Tuning a nanobody against D-arabinose 5-phosphate isomerase

Target, from Gammaproteobacteria: MPLPSRCWKPAVFTAEDFALSHPGGALGRKLLLRVNDIMHTGDEIPHVGLEATLRDALLEITRKNLGMTAICDDEMNIIGIFTDGDLRRVFDTGIDMRNASIAEVMTRGGIRIRPGTLAVDALNLMQSRHITCVLVADGDRLVGVIHMHDLLRAGVV

Starting nanobody: AVQLQASGGGFVQPGGSLRLSCAASGFTISISFMGWFRQAPGKEREFVSSIFMLIDLINYADSVKGRFTISRDNSKNTVYLQMNSLRAEDTATYYCAKKDLGAGPDLYPYWGQGTQVTVSS

The predicted pose of the binder on its target:
């Protein structure tokens, strides 16, 4: 494949041009990856409804194995999140965890990114916010989740 | 600091029993995902059993189902593995491990030192 002016492309050339012009290709592919190329989708997304118990949420967390679950409405709009840190906080309050509802104990909201976000930018967000999993949303609608290990597997780190 | 201490290993004849203990410090087992693993010489470490106490989720490897029982004592912050009907192929170093919910899929980042179980005539 002929590359125009190998390594001479201006700094304004696209990320794809950068990847094609660099030896090894692996570094270039790492820089081109977007979250929607590697995120968990569909049935892999850990989520429960507002009606769920804490037990239901912990089962979902365990089944999907991403260390968290989203809480969504019937249209998959994000309402909240429940993580390992939330579990420790709830335990410290002394409430009856076996009978708690997820709505009572969840963190409302949640950090989210768009599907078109570059994977390296998702990594930087995770590091700066000290989190290991990020929700991927189209507006308020949950469309995926991405974990730090997904980035490692893809070679971004 | 998270620490795990496995103990209770030893020599036993086939058909015998042992109870392993995993004493935990630096965290509370009642909200933790705990596991037992084993490794025979020259082999890959393999899953034996796991427990997540809040939801009473217990799993066993097929090779130990019906013979091994995982349990806990929250007051002692200790997990147990009762091993009955032991066989020669159960000979291994046994390890206990802890998984954080946020650690990601298939990861147990915290491990104890192992305890040796030897089953021979």
């Amino acid at each position: 494949m002929p590359l125009p002016s190998r390594c001479w492309k201006p700094a304004v050339f696209t990320a794809e041009d950068f990847a094609l012009s660099h030896p090894g290709g692996a570094l270039g592919r790492k820089l081109l990856l977007r979250v929607n190329d590697i995120m968990h989708t569909g049935d892999e997304i850990p989520h429960v409804g507002l009606e769920a118990t804490l037990r239901d949420a912990l089962l979902e967390i365990t089944r999907k194995n991403l260390g968290m679950t989203a809480i969504c409405d019937d249209e998959m709009n994000i309402i909240g999140i429940f993580t390992d840190g939330d579990l420790r906080r709830v335990f410290d309050t002394g409430i009856d965890m076996r009978n708690a509802s997820i709505a009572e104990v969840m963190t409302r909201g949640g950090i989210r990114i768009r599907p078109g976000t570059l994977a390296v930018d998702a990594l930087n967000l995770m590091q700066s916010r000290h989190i290991t999993c990020v929700l991927v949303a189209d507006g308020d609608r949950l469309v995926g989740v991405i974990h730090m290990h997904d980035l490692l597997r893809a070679g971004v780190v | 600091a998270v620490q795990l201490q496995a103990s209770g290993g030893g020599f036993v004849q086939p058909g015998g029993s042992l109870r392993l203990s995993c004493a935990a410090s630096g965290f509370t087992i009642s909200i933790s995902f705990m596991g037992w693993f084993r490794q025979a010489p020259g082999k890959e470490r393999e899953f034996v059993s796991s427990i997540f106490m809040l939801i009473d989720l217990i799993n066993y490897a097929d090779s130990v189902k019906g013979r091994f029982t995982i349990s806990r004592d929250n007051s002692k912050n200790t997990v147990y593995l009762q091993m009955n009907s032991l066989r020669a192929e159960d000979t291994a170093t046994y390890y206990c491990a802890k998984k954080d919910l946020g650690a990601g899929p298939d990861l147990y980042p915290y491990w104890g030192q192992g305890t040796q179980v030897t089953v021979s005539s």

The target site is largely helical, with hydrophobic L58, L59, I61, L87 and F91 alongside charged R55, D84 and R88. Numbering is sequential along each chain, and all changes are in the binder. Nothing here is measured; structures and outcomes alike are computed.

1. Problem: Up, down, or flat: predicted binding after I to S at position 31, I to V at 55, L to F at 101 and L to D at 107? I31 touches target L87, R88, F91 and M97; I55, target R55, L58 and L59; L101, target G67, D84 and L87. L107 grazes target H149. Solution: Far down, with no reliable pose. No single change can be blamed.

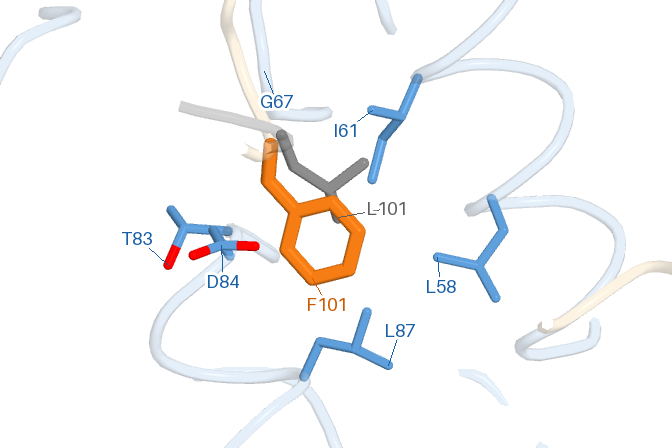
L (gray) to F (orange) at position 101, overlaid on the parent pose, with target G67, D84 and L87 in blue. These views use one predicted model apiece and draw its polar contacts as dashes; the text follows the consensus of the predictions, so the two can differ.

2. Problem: Can I to D at position 31 with G to F at 104 be regarded as beneficial? I31 lies against target L87 and F91, while G104 brushes target N65 and H147. Solution: No, the pair is predicted to be very detrimental. No dependable pose emerges, perhaps because aspartate suits hydrophobic neighbors poorly or phenylalanine distorts the loop.

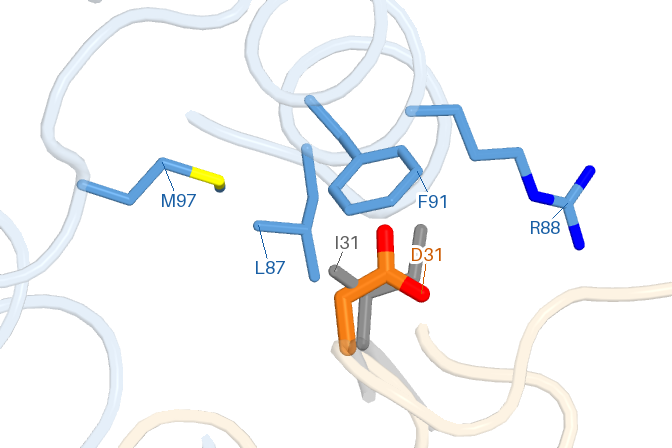
I to D at position 31, overlaid on the parent pose, near target L87, R88 and F91.

3. Problem: Do K to L at position 98 and L to Y at 101 raise predicted binding? Binder K98 sits near the target's likewise positive R88, and L101 rests on target D84 and L87. Solution: They don't; they lower it sharply, leaving placement uncertain. Any relief of repulsion is apparently outweighed.

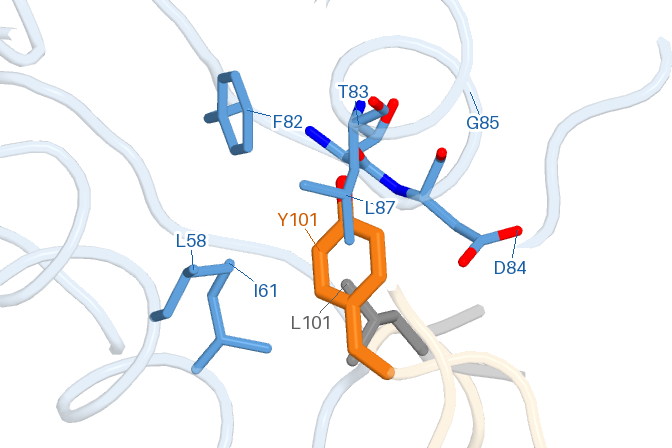
L to Y at position 101, overlaid on the parent pose, near target I61, D84 and L87.

4. Problem: Is S to I at position 30 expected to keep, gain or lose binding? This CDR1 serine only skims target F91. Solution: Likely to gain, and this becomes the parent sequence. Isoleucine settles against F91, plausibly covering more of its hydrophobic ring. The like-charge approach of binder K98 to target R88 also disappears.

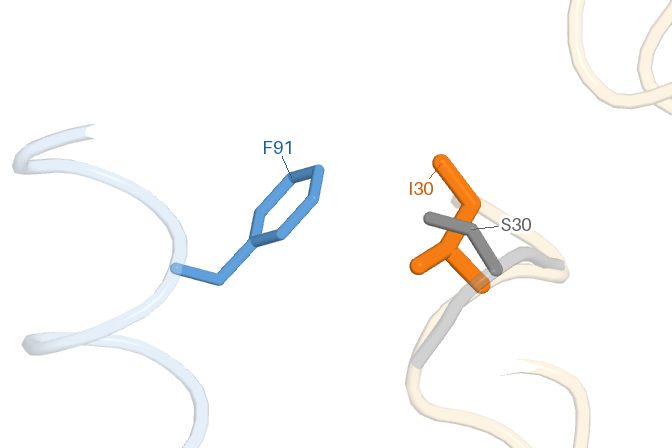
S to I at position 30, beside target F91.

5. Problem: Up, down, or flat: modelled binding after I to G at position 30 and L to F at 101? I30 covers target F91, and L101 meets target I61, D84 and L87. Solution: Steeply down, without a trustworthy pose. Glycine presumably forfeits the F91 contact, and phenylalanine may fit poorly.

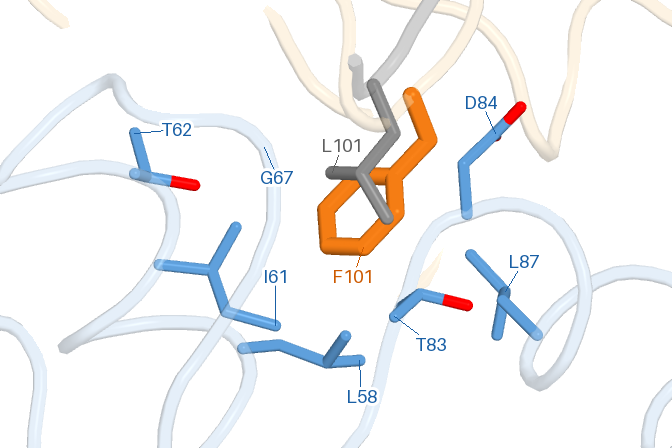
L to F at position 101, near target I61, D84 and L87.

6. Problem: Is I to E at position 31 with L to M at 54 beneficial? I31 contacts target L87, R88 and F91; L54, in CDR2, contacts target L58. Solution: No, the prediction is detrimental. In a different pose, E31 forms a salt bridge with target R88 and M54 reaches target F91. The bridge may not repay the lost packing.

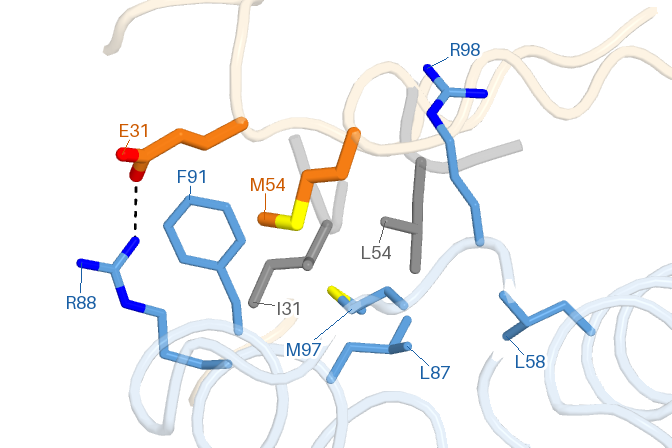
I to E at position 31 and L to M at 54, with target L58, R88 and F91.

7. Problem: Do I to L at position 30, L to V at 54 and 57, and L to D at 107 raise predicted binding? The first three touch target F91, L58 and T62 respectively; L107 has no lasting partner. Solution: They do, giving a new parent sequence. L30 keeps target F91, V54 meets target L58 and M97, V57 grazes target L59 and T62, and D107 brushes target H149. Binder F52 gains packing on target T62, and L101 a backbone hydrogen bond to target D84. Better seating may explain the shared gain.

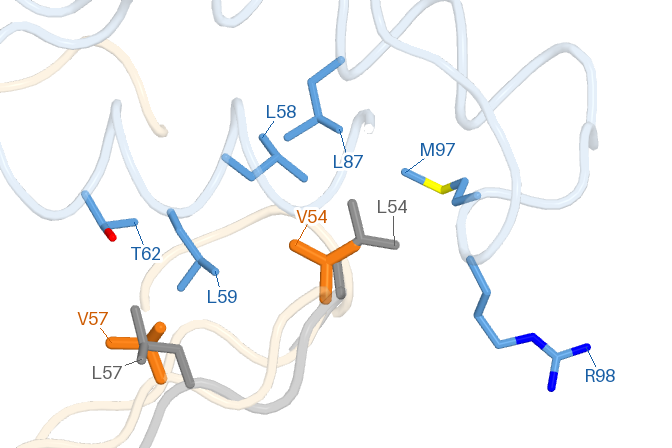
L to V at positions 54 and 57, with target L58, T62 and M97.

8. Problem: Should we expect binding to hold, rise or fall with L to W at position 30, V to L at 57, L to I at 101 and P to G at 105? L30 touches target F91; V57, faintly, target L59 and T62; L101, target I61, D84 and L87; P105, target N65. Solution: Likely to fall. The pose shifts, W30 retains F91, L57 packs more closely, and G105 and binder D106 hydrogen-bond to target N65. I101 keeps its neighbors but loses the backbone bond to D84, and binder F52 leaves target L87. These losses may outweigh the additions.

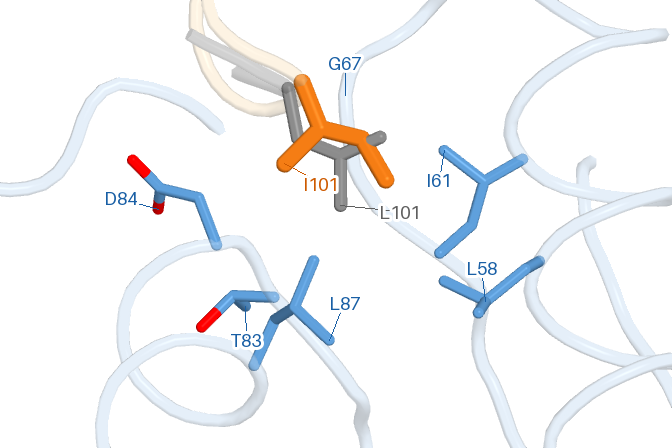
L to I at position 101, near target I61, D84 and L87.

9. Problem: Up, down, or flat: computed binding after M to V at position 53 and V to L at 54? M53 lacks a consistent contact, while V54 touches target L58 and M97. Solution: Far up, making this the parent sequence. V53 also lacks a partner, L54 rests on target M97, and binder F52 loses target L87. The contacts do not explain the gain.

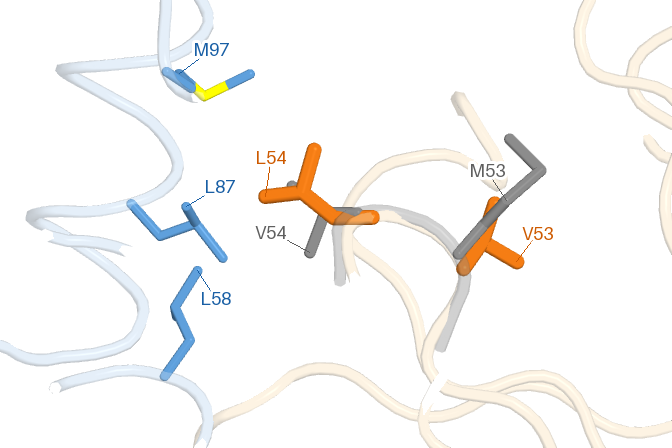
M to V at position 53 and V to L at 54, with target L58, L87 and M97.

10. Problem: Can D to E at position 107 be regarded as beneficial? This CDR3 aspartate scarcely reaches target H149. Solution: No, it is predicted to be inconsequential, so D107 stays. Glutamate packs against H149 and hydrogen-bonds to it, but restraining the longer side chain may cancel the benefit.

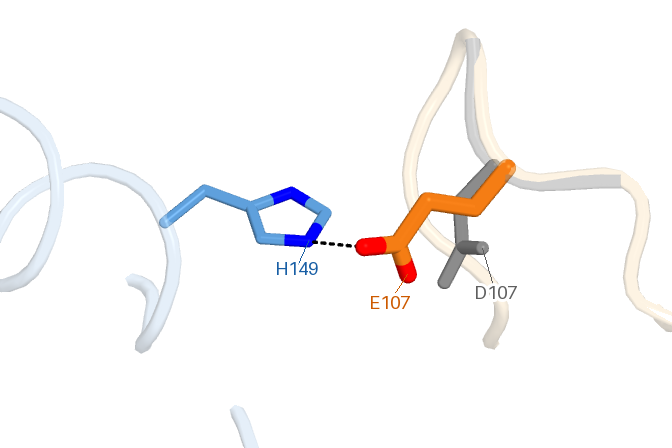
D to E at position 107, beside target H149.

11. Problem: Does L to Y at position 101 alone raise predicted binding? This CDR3 leucine sits among target I61, D84 and L87. Solution: It doesn't; it lowers it greatly, and no credible pose remains. Tyrosine's ring is probably too bulky here.

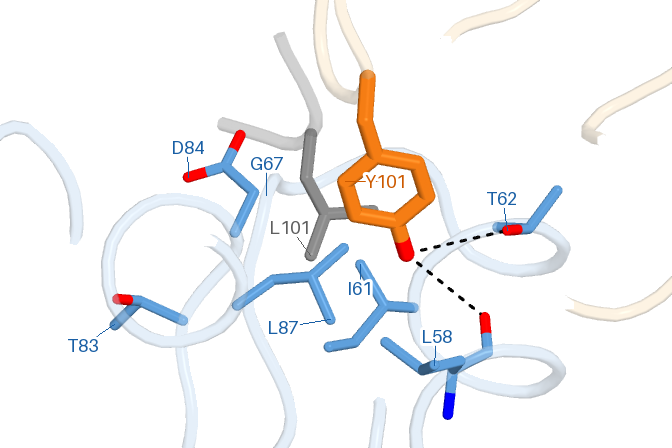
L to Y at position 101, near target I61, D84 and L87.

12. Problem: Are F to Q at position 33 and I to Q at 55 expected to keep, gain or lose binding? F33 leans on target T62, and I55 on target R55, L58 and L59. Solution: Likely to lose heavily, with the pose unresolved. Polar glutamines probably replace this hydrophobic packing poorly, though their effects cannot be separated.

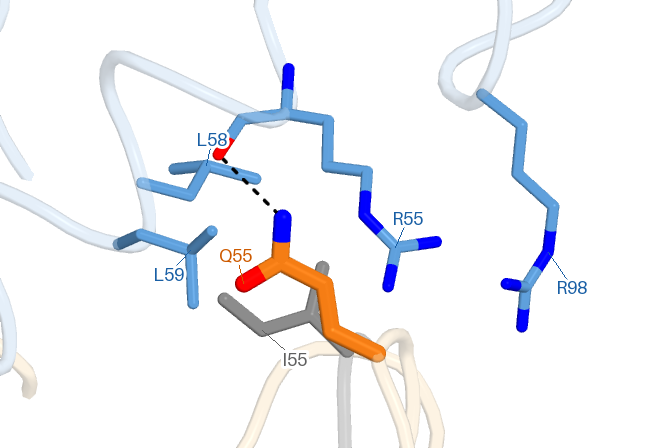
I to Q at position 55, near target R55, L58 and L59.

13. Problem: Up, down, or flat: predicted binding after I to Y at position 31 and D to G at 100? I31 meets target L87, R88 and F91, and D100 lies near the target's likewise negative D84. Solution: Far down, with no convincing placement. Crowding by tyrosine or loosening by glycine may outweigh the removed repulsion.

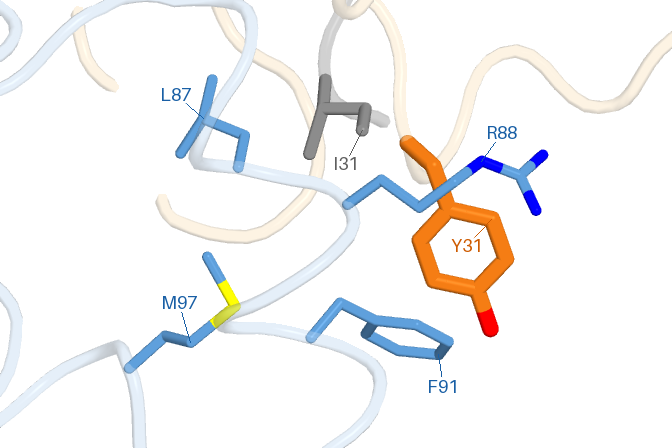
I to Y at position 31, near target L87, R88 and F91.

14. Problem: Is it beneficial to combine T to L at position 28, F to M at 52, I to A at 55 and G to H at 102? T28 touches target F91; F52, target L58 and T62; I55, target R55, L58 and L59. G102 skims target G67, D84, T132 and H147. Solution: No, the design is modelled as highly detrimental and lacks a reliable pose. Alanine may surrender packing, and histidine may lack room.

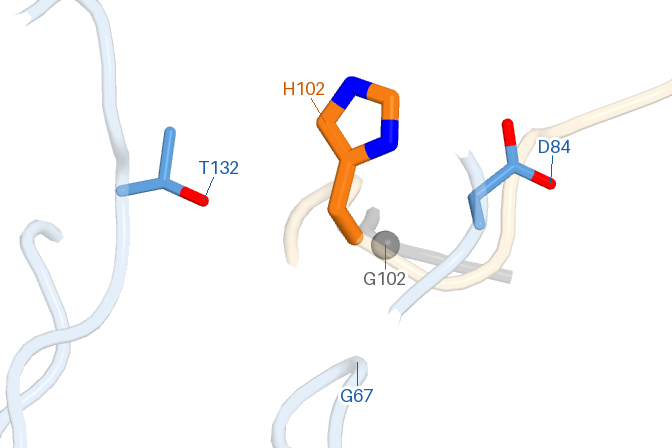
G to H at position 102, near target G67, D84 and T132.

15. Problem: Does L to F at position 101 alone raise predicted binding? Leucine again contacts target I61, D84 and L87. Solution: It doesn't; it lowers it steeply. Phenylalanine keeps those neighbors and adds target L58, but binder F52 loses target T62. The larger ring may disturb the surrounding fit.

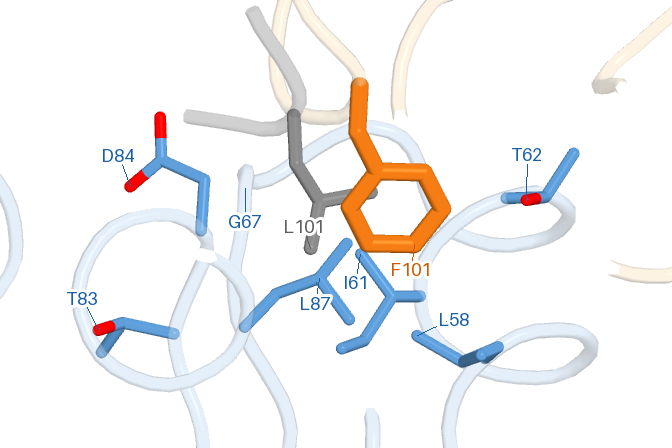
L to F at position 101, near target L58, I61, D84 and L87.

The best overall is design 9, predicted to bind far better than the start: AVQLQASGGGFVQPGGSLRLSCAASGFTILISFMGWFRQAPGKEREFVSSIFVLIDVINYADSVKGRFTISRDNSKNTVYLQMNSLRAEDTATYYCAKKDLGAGPDDYPYWGQGTQVTVSS

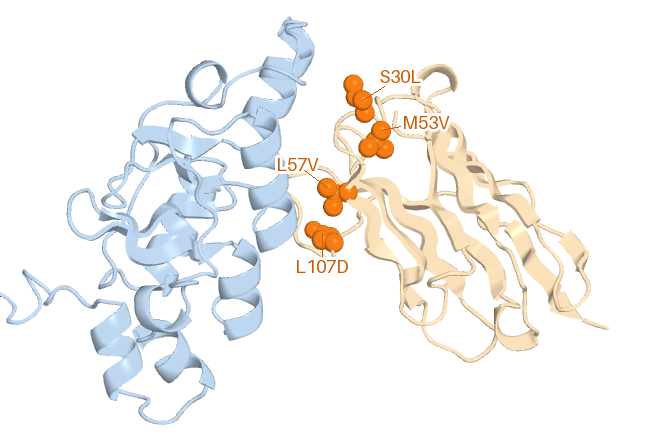
The final complex, target pale blue and binder pale orange, with side chains that differ from the start as orange spheres.

This sequence carries forward L30, V53, V57 and D107, although the last three make little contact and none is tested alone.

The predictions favor a mostly hydrophobic interface. Binder position 101 prefers leucine against target I61, D84 and L87, and position 30 suits isoleucine or leucine on target F91, alongside binder T28. Combined changes suggest, less firmly, keeping aliphatic I31 on target L87 and F91, aliphatic I55 on target L58 and L59, and aromatic F33 and F52 on target T62. Binder L54 and P105 complete the interface at target M97 and N65.

Above all, the predictions favor avoiding phenylalanine or tyrosine at 101. More tentatively, they discourage polar, charged or aromatic residues at 31, and smaller or polar ones at 55.